A nanobody against a Lactococcus iron chaperone

The target was an iron chaperone from Lactococcus. Its binding site was mostly helical, with nonpolar side chains lying among acidic and basic ones.

Target sequence: MTAEDYYATLDSSQDPHVLALRKLIMENAQVEELIAWSMPTFKLKATGKNFLSIKATKKFVSLYIFQDKGGDSVQQEIIFDTFKDYAPSTGGGGQMITVRFDYKKNLPEQLLKDFIQFQVKAVTEK

Starting nanobody (VHH) sequence: QVQLVESGGGLVRTGGSLRLSCAASGSSSFILAFKWYRQAPGLQREWIATIKYLGGPKYASSVEGRFTGSRENEETVYLYLNNLEPEDTAVYYCEVSISRRRESYWGQGTQVTVSS

In silico complex, binder last:
């Protein structure tokens, strides 16, 4: 399955949010897109590590935000605060934060742009 | 490494206002957050505000509604102190948290004195 095959499976209720989210990621980070865990996964070119993943569900699109092993408590606090209205949760032993965008609500495009740029800096600057 | 300079302290009467600033310089490191603390004579250092790169500022209950934090740019933040009371007399300190580093950096402080 290619990333394009995944996106081709979306219905009309999912397309606007999922494709907009993909576009925001591609436009605001230097990434390689691939399929991992049966979903679009973006590796950051500068680090070679997983940066973000997208999962389309029936009611919402999930954004998976990858963290370094052990995490950074201040960075995690920022992510939770930024996305407080988008059902943030931790997973993968604290190595991943999930946020969720309901298809019935507007996608917060400016917030996502600002976050993607922040996250690139946070994981690449020494 | 990173150098912090707090400024804007001074003597002000009860009810007055001051603007404190914290400027970070030195390394090209990415600053995740600025935190403000204060220490009055004979008391322990008290956290009063956190100004994050993204998200809204957070405040201690003792100053909420009177103090307002803002970010000027990636390396400078302000703390606006309004409706100051003699109990706000303290040395005010800035601390930065830098991405991918577990260490914090501190400034030397700026004195705020509120007269009755």
């Amino acid at each position: 399955m290619t990333a394009e095959d995944y996106y081709a499976t979306l219905d009309s209720s999912q397309d606007p949010h999922v494709l907009a989210l993909r576009k925001l990621i591609m436009e605001n980070a230097q990434v390689e897109e691939l399929i991992a865990w049966s979903m679009p996964t973006f590796k950051l070119k500068a680090t070679g590590k997983n940066f973000l993943s997208i999962k389309a569900t029936k009611k919402f699109v999930s954004l998976y935000i990858f963290q370094d092993k052990g995490g950074d408590s201040v960075q995690q606090e920022i992510i939770f605060d930024t996305f407080k209205d988008y059902a943030p949760s931790t997973g993968g032993g604290g190595q991943m934060i999930t946020v969720r965008f309901d298809y019935k609500k507007n996608l917060p495009e400016q917030l996502l742009k600002d976050f993607i740029q922040f996250q690139v800096k946070a994981v690449t600057e020494k | 490494q990173v150098q912090l300079v707090e400024s804007g302290g001074g003597l002000v009467r009860t009810g007055g206002s001051l603007r404190l600033s914290c400027a970070a310089s030195g390394s090209s490191s990415f600053i995740l957050a600025f935190k403000w603390y204060r220490q009055a004579p004979g008391l322990q250092r008290e956290w009063i505000a956190t100004i994050k790169y993204l998200g809204g500022p957070k405040y201690a209950s003792s100053v909420e509604g009177r103090f307002t934090g803002s970010r000027e740019n990636e390396e400078t933040v302000y703390l606006y102190l309004n409706n100051l009371e003699p109990e706000d007399t303290a040395v005010y300190y800035c601390e930065v948290s830098i991405s991918r580093r577990r260490e914090s950096y501190w400034g030397q402080g700026t004195q705020v004195t509120v007269s009755s």

All structures and outcomes here were predicted by a model, and none was tested by experiment. Numbering is sequential along each chain, not by an antibody scheme.

In the starting binder, F30 and L32 of CDR1 and Y53 and L54 of CDR2 gathered around target F118, while CDR3 touched target V74, A122 and V123. Each step mutated the incumbent, meaning the best design so far, and was judged against it. Mutations always refer to the binder.

For predicted binding, the first step, L54R/G56A in CDR2, was very harmful. L54 had rested against target D114, F115 and F118, while G56 only grazed target D81. The variant could not be placed reliably on the target. Putting a charge against aromatic rings in place of a snug leucine may have been costly, though the alanine could also have contributed.

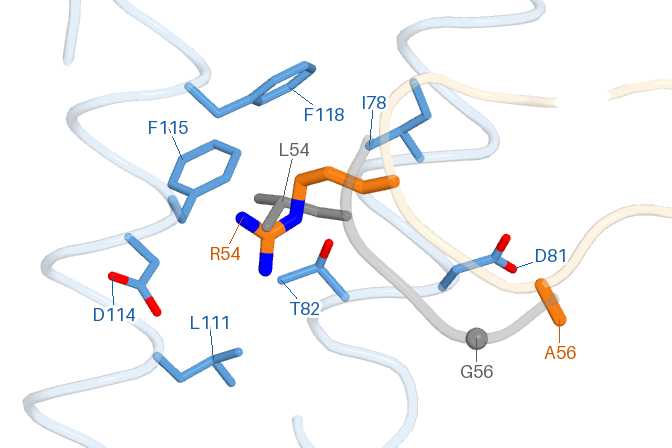
Close-up of L54R/G56A near target D81, D114, F115 and F118, with old side chains gray, new ones orange and target residues blue. The close-ups each come from a single predicted structure, whose polar contacts are dashed; the discussion ignores those that don't recur across predictions.

The verdict on F30M in CDR1 was that it destabilized predicted binding. Methionine kept the ring's contacts with target F118, K121 and A122 but lost target E125. Hydrogen bonds appeared from binder Y53 to target K121 and from binder S99 to the target A122 backbone, apparently without compensating. The starting design remained the incumbent.

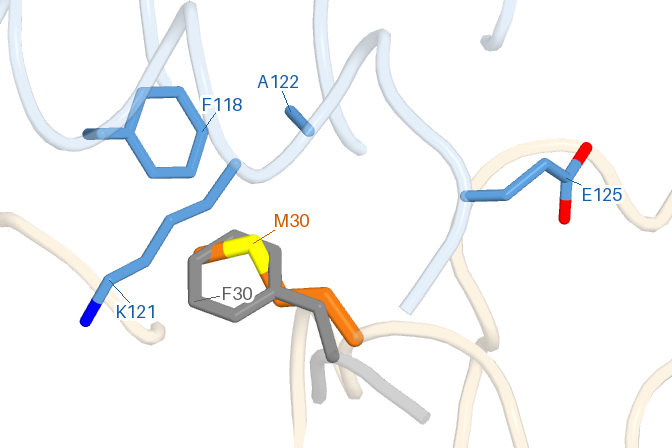
F30M beside target F118, K121, A122 and E125.

The modelled interface after K52Y in CDR2 was more stable. Lysine had touched target I78 and formed a salt bridge with target D81. Tyrosine gave up that bridge, lay against target V74, E77 and I78, and hydrogen-bonded to E77. A ring tipped with a hydroxyl plausibly suited this border between nonpolar and acidic surface. Binder L54 also reached target I78, and binder S99 bonded to the target A122 backbone. K52Y was carried forward.

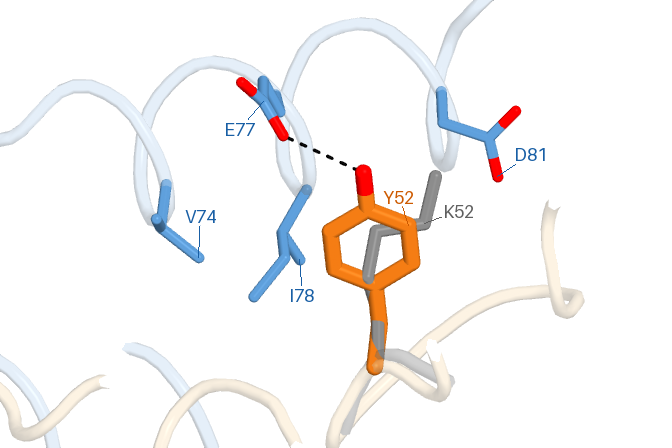
K52Y beside target V74, E77, I78 and D81.

All told, the R100Y variant was predicted to bind about as well as the incumbent. In CDR3, arginine had leaned on target V123. Tyrosine instead met target D68, G71, D72 and K126, with hydrogen bonds to target D68, D72 and Q75. These richer contacts did not explain the unchanged result, and the mutation was not kept.

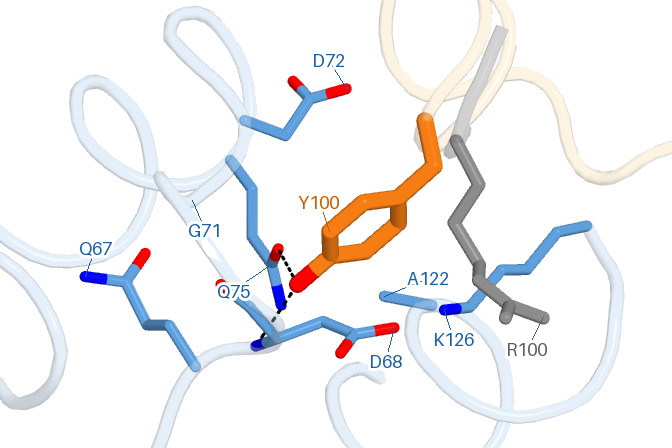
R100Y among target D68, G71, D72, Q75 and K126.

For computed binding, F30L/L54G was very harmful. Binder F30 had spanned target F118, K121, A122 and E125, and binder L54 had covered target I78, D114 and F118. With both side chains reduced, no dependable complex emerged. Lost nonpolar cover around target F118 was a likely cause, but the two mutations could not be separated.

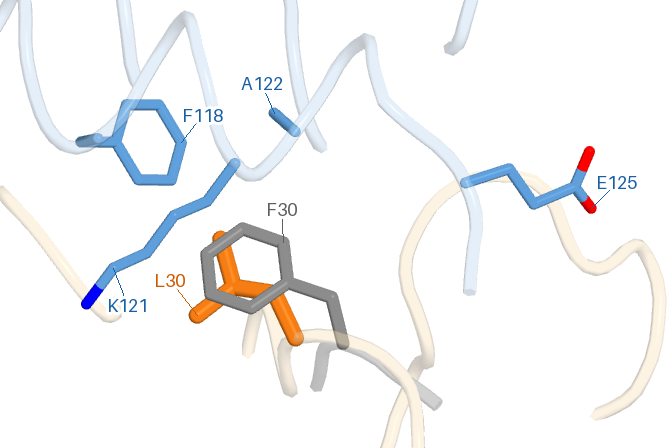
F30L beside target F118, K121, A122 and E125.

The step Y52H/R100T was judged strongly destabilizing for predicted binding. Histidine still touched target E77 and I78 but lost target V74 and the hydrogen bond to E77. Threonine left target V123 and merely brushed target E125 and K126. The contacts that binder L54 and S99 had gained with K52Y also vanished, so the damage may have been shared between CDR2 and CDR3.

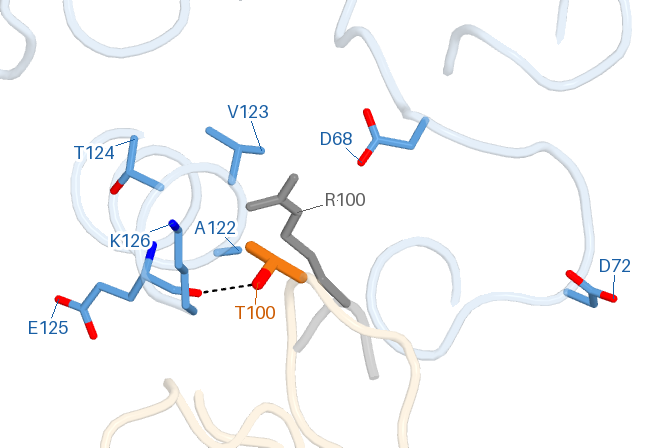
R100T near target D68, V123, E125 and K126.

The interface after R100I was predicted to be far less stable. Arginine had contacted target V123, and the isoleucine variant found no convincing placement. Since tyrosine had been tolerated, charge seemed dispensable. This position may prefer a long side chain with a polar end to one that branches near the backbone, as isoleucine and threonine do.

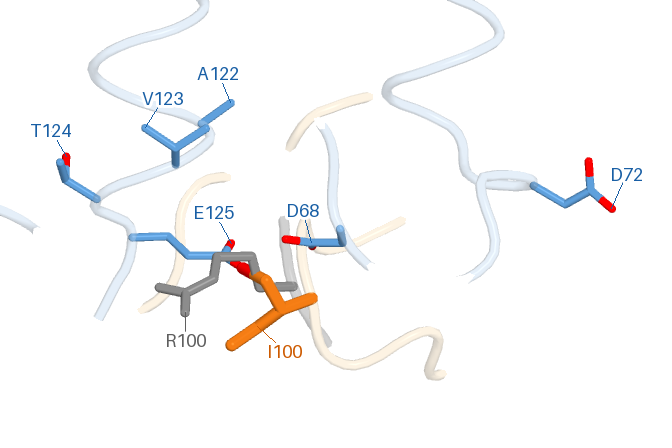
R100I near target D68, D72, V123 and E125.

Overall, the Y52W/S99K variant was expected to bind much more weakly. Tryptophan lay on target E77, I78 and D81, without tyrosine's hydrogen bond or its contact with target V74, and binder L54 lost target I78. In CDR3, lysine traded the hydrogen bond to the target A122 backbone for a salt bridge with target D68, while binder R100 gained a hold on target K126. The losses apparently outweighed these gains.

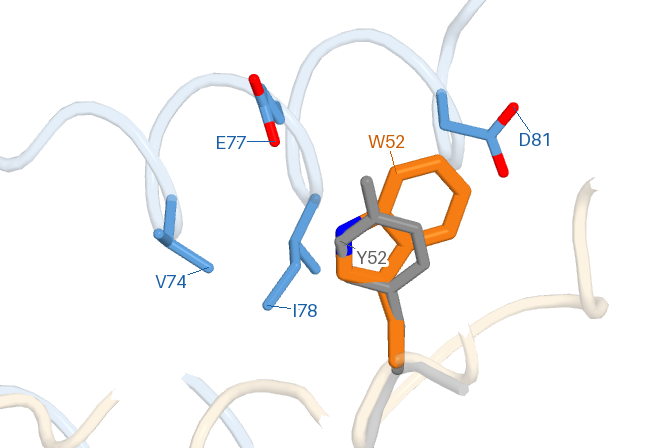
Y52W beside target V74, E77, I78 and D81.

For predicted binding, Y53W in CDR2 was inconsequential. Tyrosine had rested on target F118, and tryptophan kept that contact while extending to target K121. The smaller ring perhaps already supplied most of the useful packing. The incumbent kept Y53.

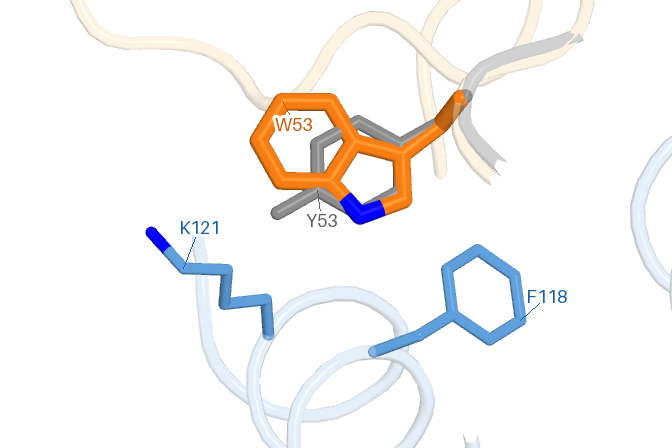
Y53W beside target F118 and K121.

The computed verdict on F30R/S99G was a large loss of binding. Arginine put a charge where binder F30 had lain against target F118 and A122, and glycine removed the side chain of binder S99, which had bonded to the target A122 backbone. Either could have mattered, and the resulting structure was too uncertain to show new contacts.

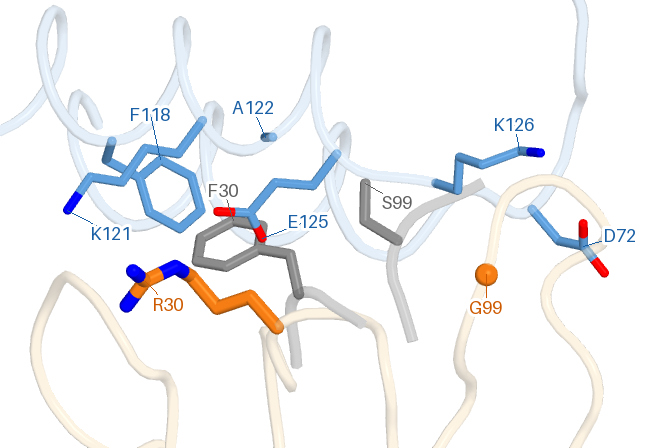
F30R/S99G near target F118, K121, A122 and E125.

The modelled interface after F30Y was far less stable. Phenylalanine had fitted against target F118, K121, A122 and E125, with its backbone bonded to that of target K126. Tyrosine added only a hydroxyl, yet the binder no longer had a reliable position. The ring's tip may have had little room, or no partner for a polar group.

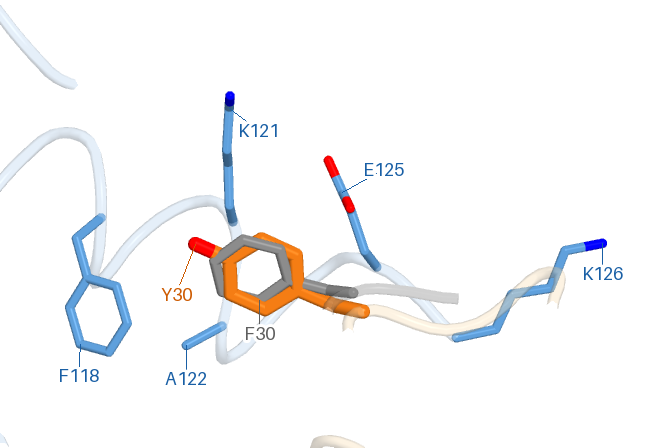
F30Y beside target F118, K121, A122, E125 and K126.

All told, the S28Y/F30R variant was predicted to bind much more weakly. In CDR1, S28 had only skimmed target K126, whereas F30 sat against the helix bearing target F118. No trustworthy complex was obtained. Arginine at binder position 30 was again a reasonable suspect, although it had not been tried alone.

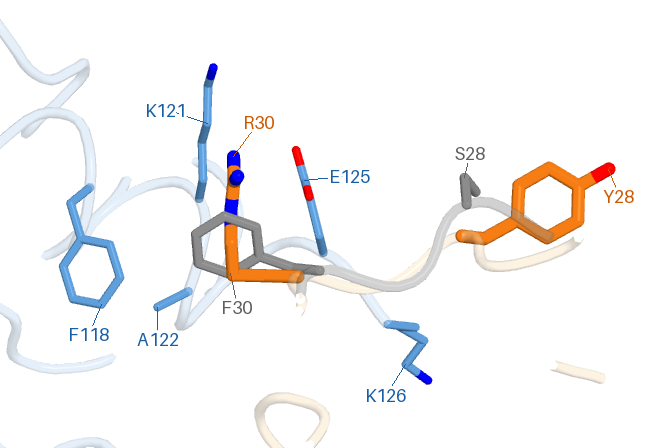
S28Y/F30R near target F118, K121, E125 and K126.

For modelled binding, Y53I/G55R in CDR2 was very harmful. Y53 had set a ring against target F118, and G55 had scarcely reached target D81. The variant's placement was unresolved. Isoleucine may have been a poor substitute for a flat ring, or the loop may have needed glycine's small size and flexibility.

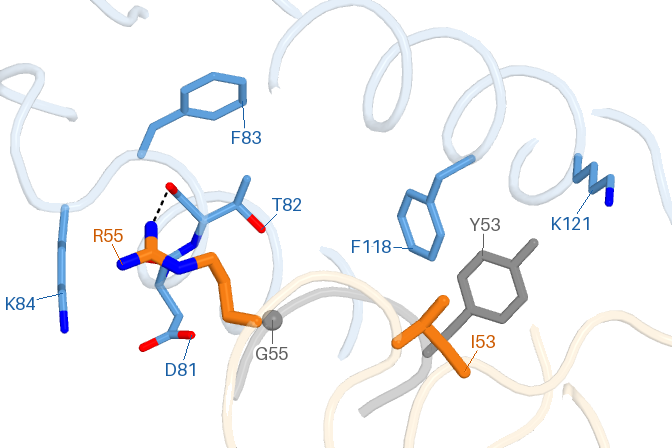
Y53I/G55R near target D81, K84, F118 and K121.

The step F30Y/S99Y came out as destabilizing for predicted binding. Binder Y30 touched target K121 and K126 but had left target F118, A122 and E125. Binder Y99 spread over target D72, Q75, A122 and V123 without serine's hydrogen bond. The setback was milder than with F30Y alone, suggesting that this packing, or gains elsewhere such as a bond from binder Y53 to target K121, partly compensated.

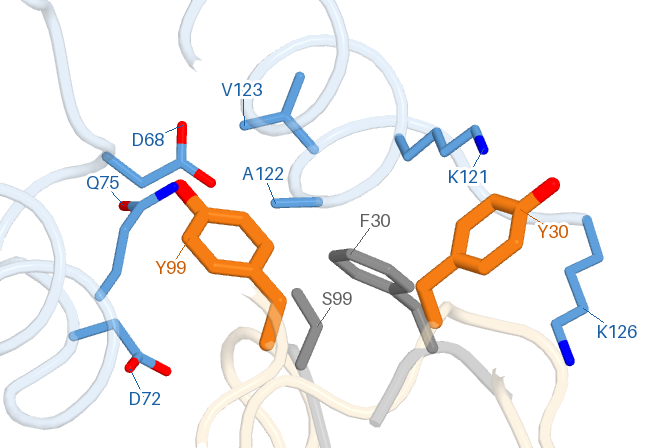
F30Y/S99Y among target D72, Q75, K121, A122, V123 and K126.

The interface after L32G in CDR1 was computed to be far less stable. Leucine had bridged target V74 and Q75 on one helix and target F118 on another. Without it, the binder could not be positioned with confidence. Glycine probably left a gap in the middle of the interface and may also have loosened the loop.

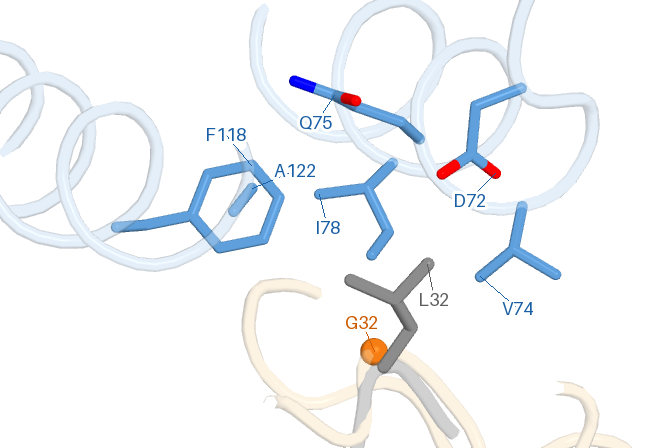
L32G near target V74, Q75, I78 and F118.

On balance, the Y53F variant was predicted to bind much as the incumbent did. Phenylalanine lay on target F118 just as tyrosine had. Together with the tryptophan result, this suggested that the ring mattered more than the hydroxyl in this background. The mutation was not adopted.

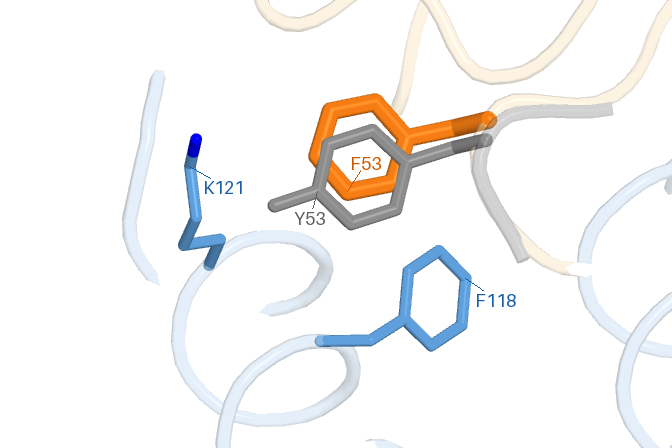
Y53F beside target F118 and K121.

For predicted binding, F30M/S99N was beneficial. Methionine covered target F118, K121, A122 and E125, and its backbone bonded to target E125 in place of K126. Asparagine kept the hydrogen bond to the target A122 backbone and reached target E125 with another, as its longer amide side chain might allow. Binder K35 gained a salt bridge with target E77, binder Y53 bonded to target K121, and binder K58 met target D81. F30M alone had been harmful, but that was before K52Y, and S99N was never tried alone, so neither mutation could take the credit. Both were kept.

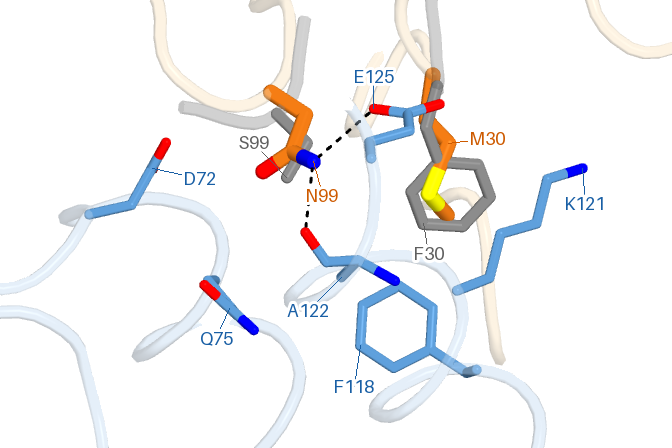
F30M/S99N near target F118, K121, A122 and E125.

The best design overall was F30M/K52Y/S99N, predicted to bind far better than the start and with a confidently modelled interface.

Final sequence: QVQLVESGGGLVRTGGSLRLSCAASGSSSMILAFKWYRQAPGLQREWIATIYYLGGPKYASSVEGRFTGSRENEETVYLYLNNLEPEDTAVYYCEVSINRRRESYWGQGTQVTVSS

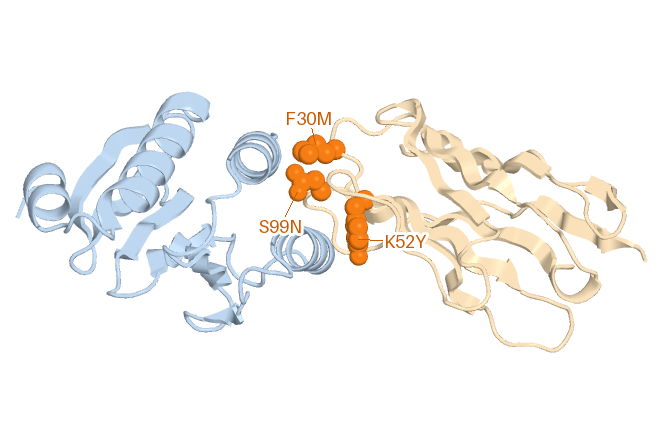
The whole final complex, with the target pale blue, the binder pale orange and the side chains that differ from the start as orange spheres.

The predictions favored a binder that surrounded target F118 and its neighbours with nonpolar side chains. That meant leucine at binder positions 32 and 54, with the firmer evidence at 32, and an aromatic ring at 53. Binder position 30 suited phenylalanine, or methionine in the company of Y52 and N99.

Around that core, the predictions favored well-placed polar groups: binder Y52 lying on target I78 and bonding to target E77, and binder N99 linking target A122 and E125. Binder position 100 accepted arginine or tyrosine. In the final model, salt bridges joined binder K35, K58, E74 and R100 to target E77, D81, K121 and D68, respectively.

The predictions argued against tyrosine at binder position 30, glycine at 32 and isoleucine at 100. With less certainty, because they came in pairs, they also disfavored arginine or leucine at 30, arginine or glycine at 54, and histidine or tryptophan at 52. Extra contacts alone were no guarantee, and the favored designs added hydrogen bonds at the rim while keeping the nonpolar centre covered.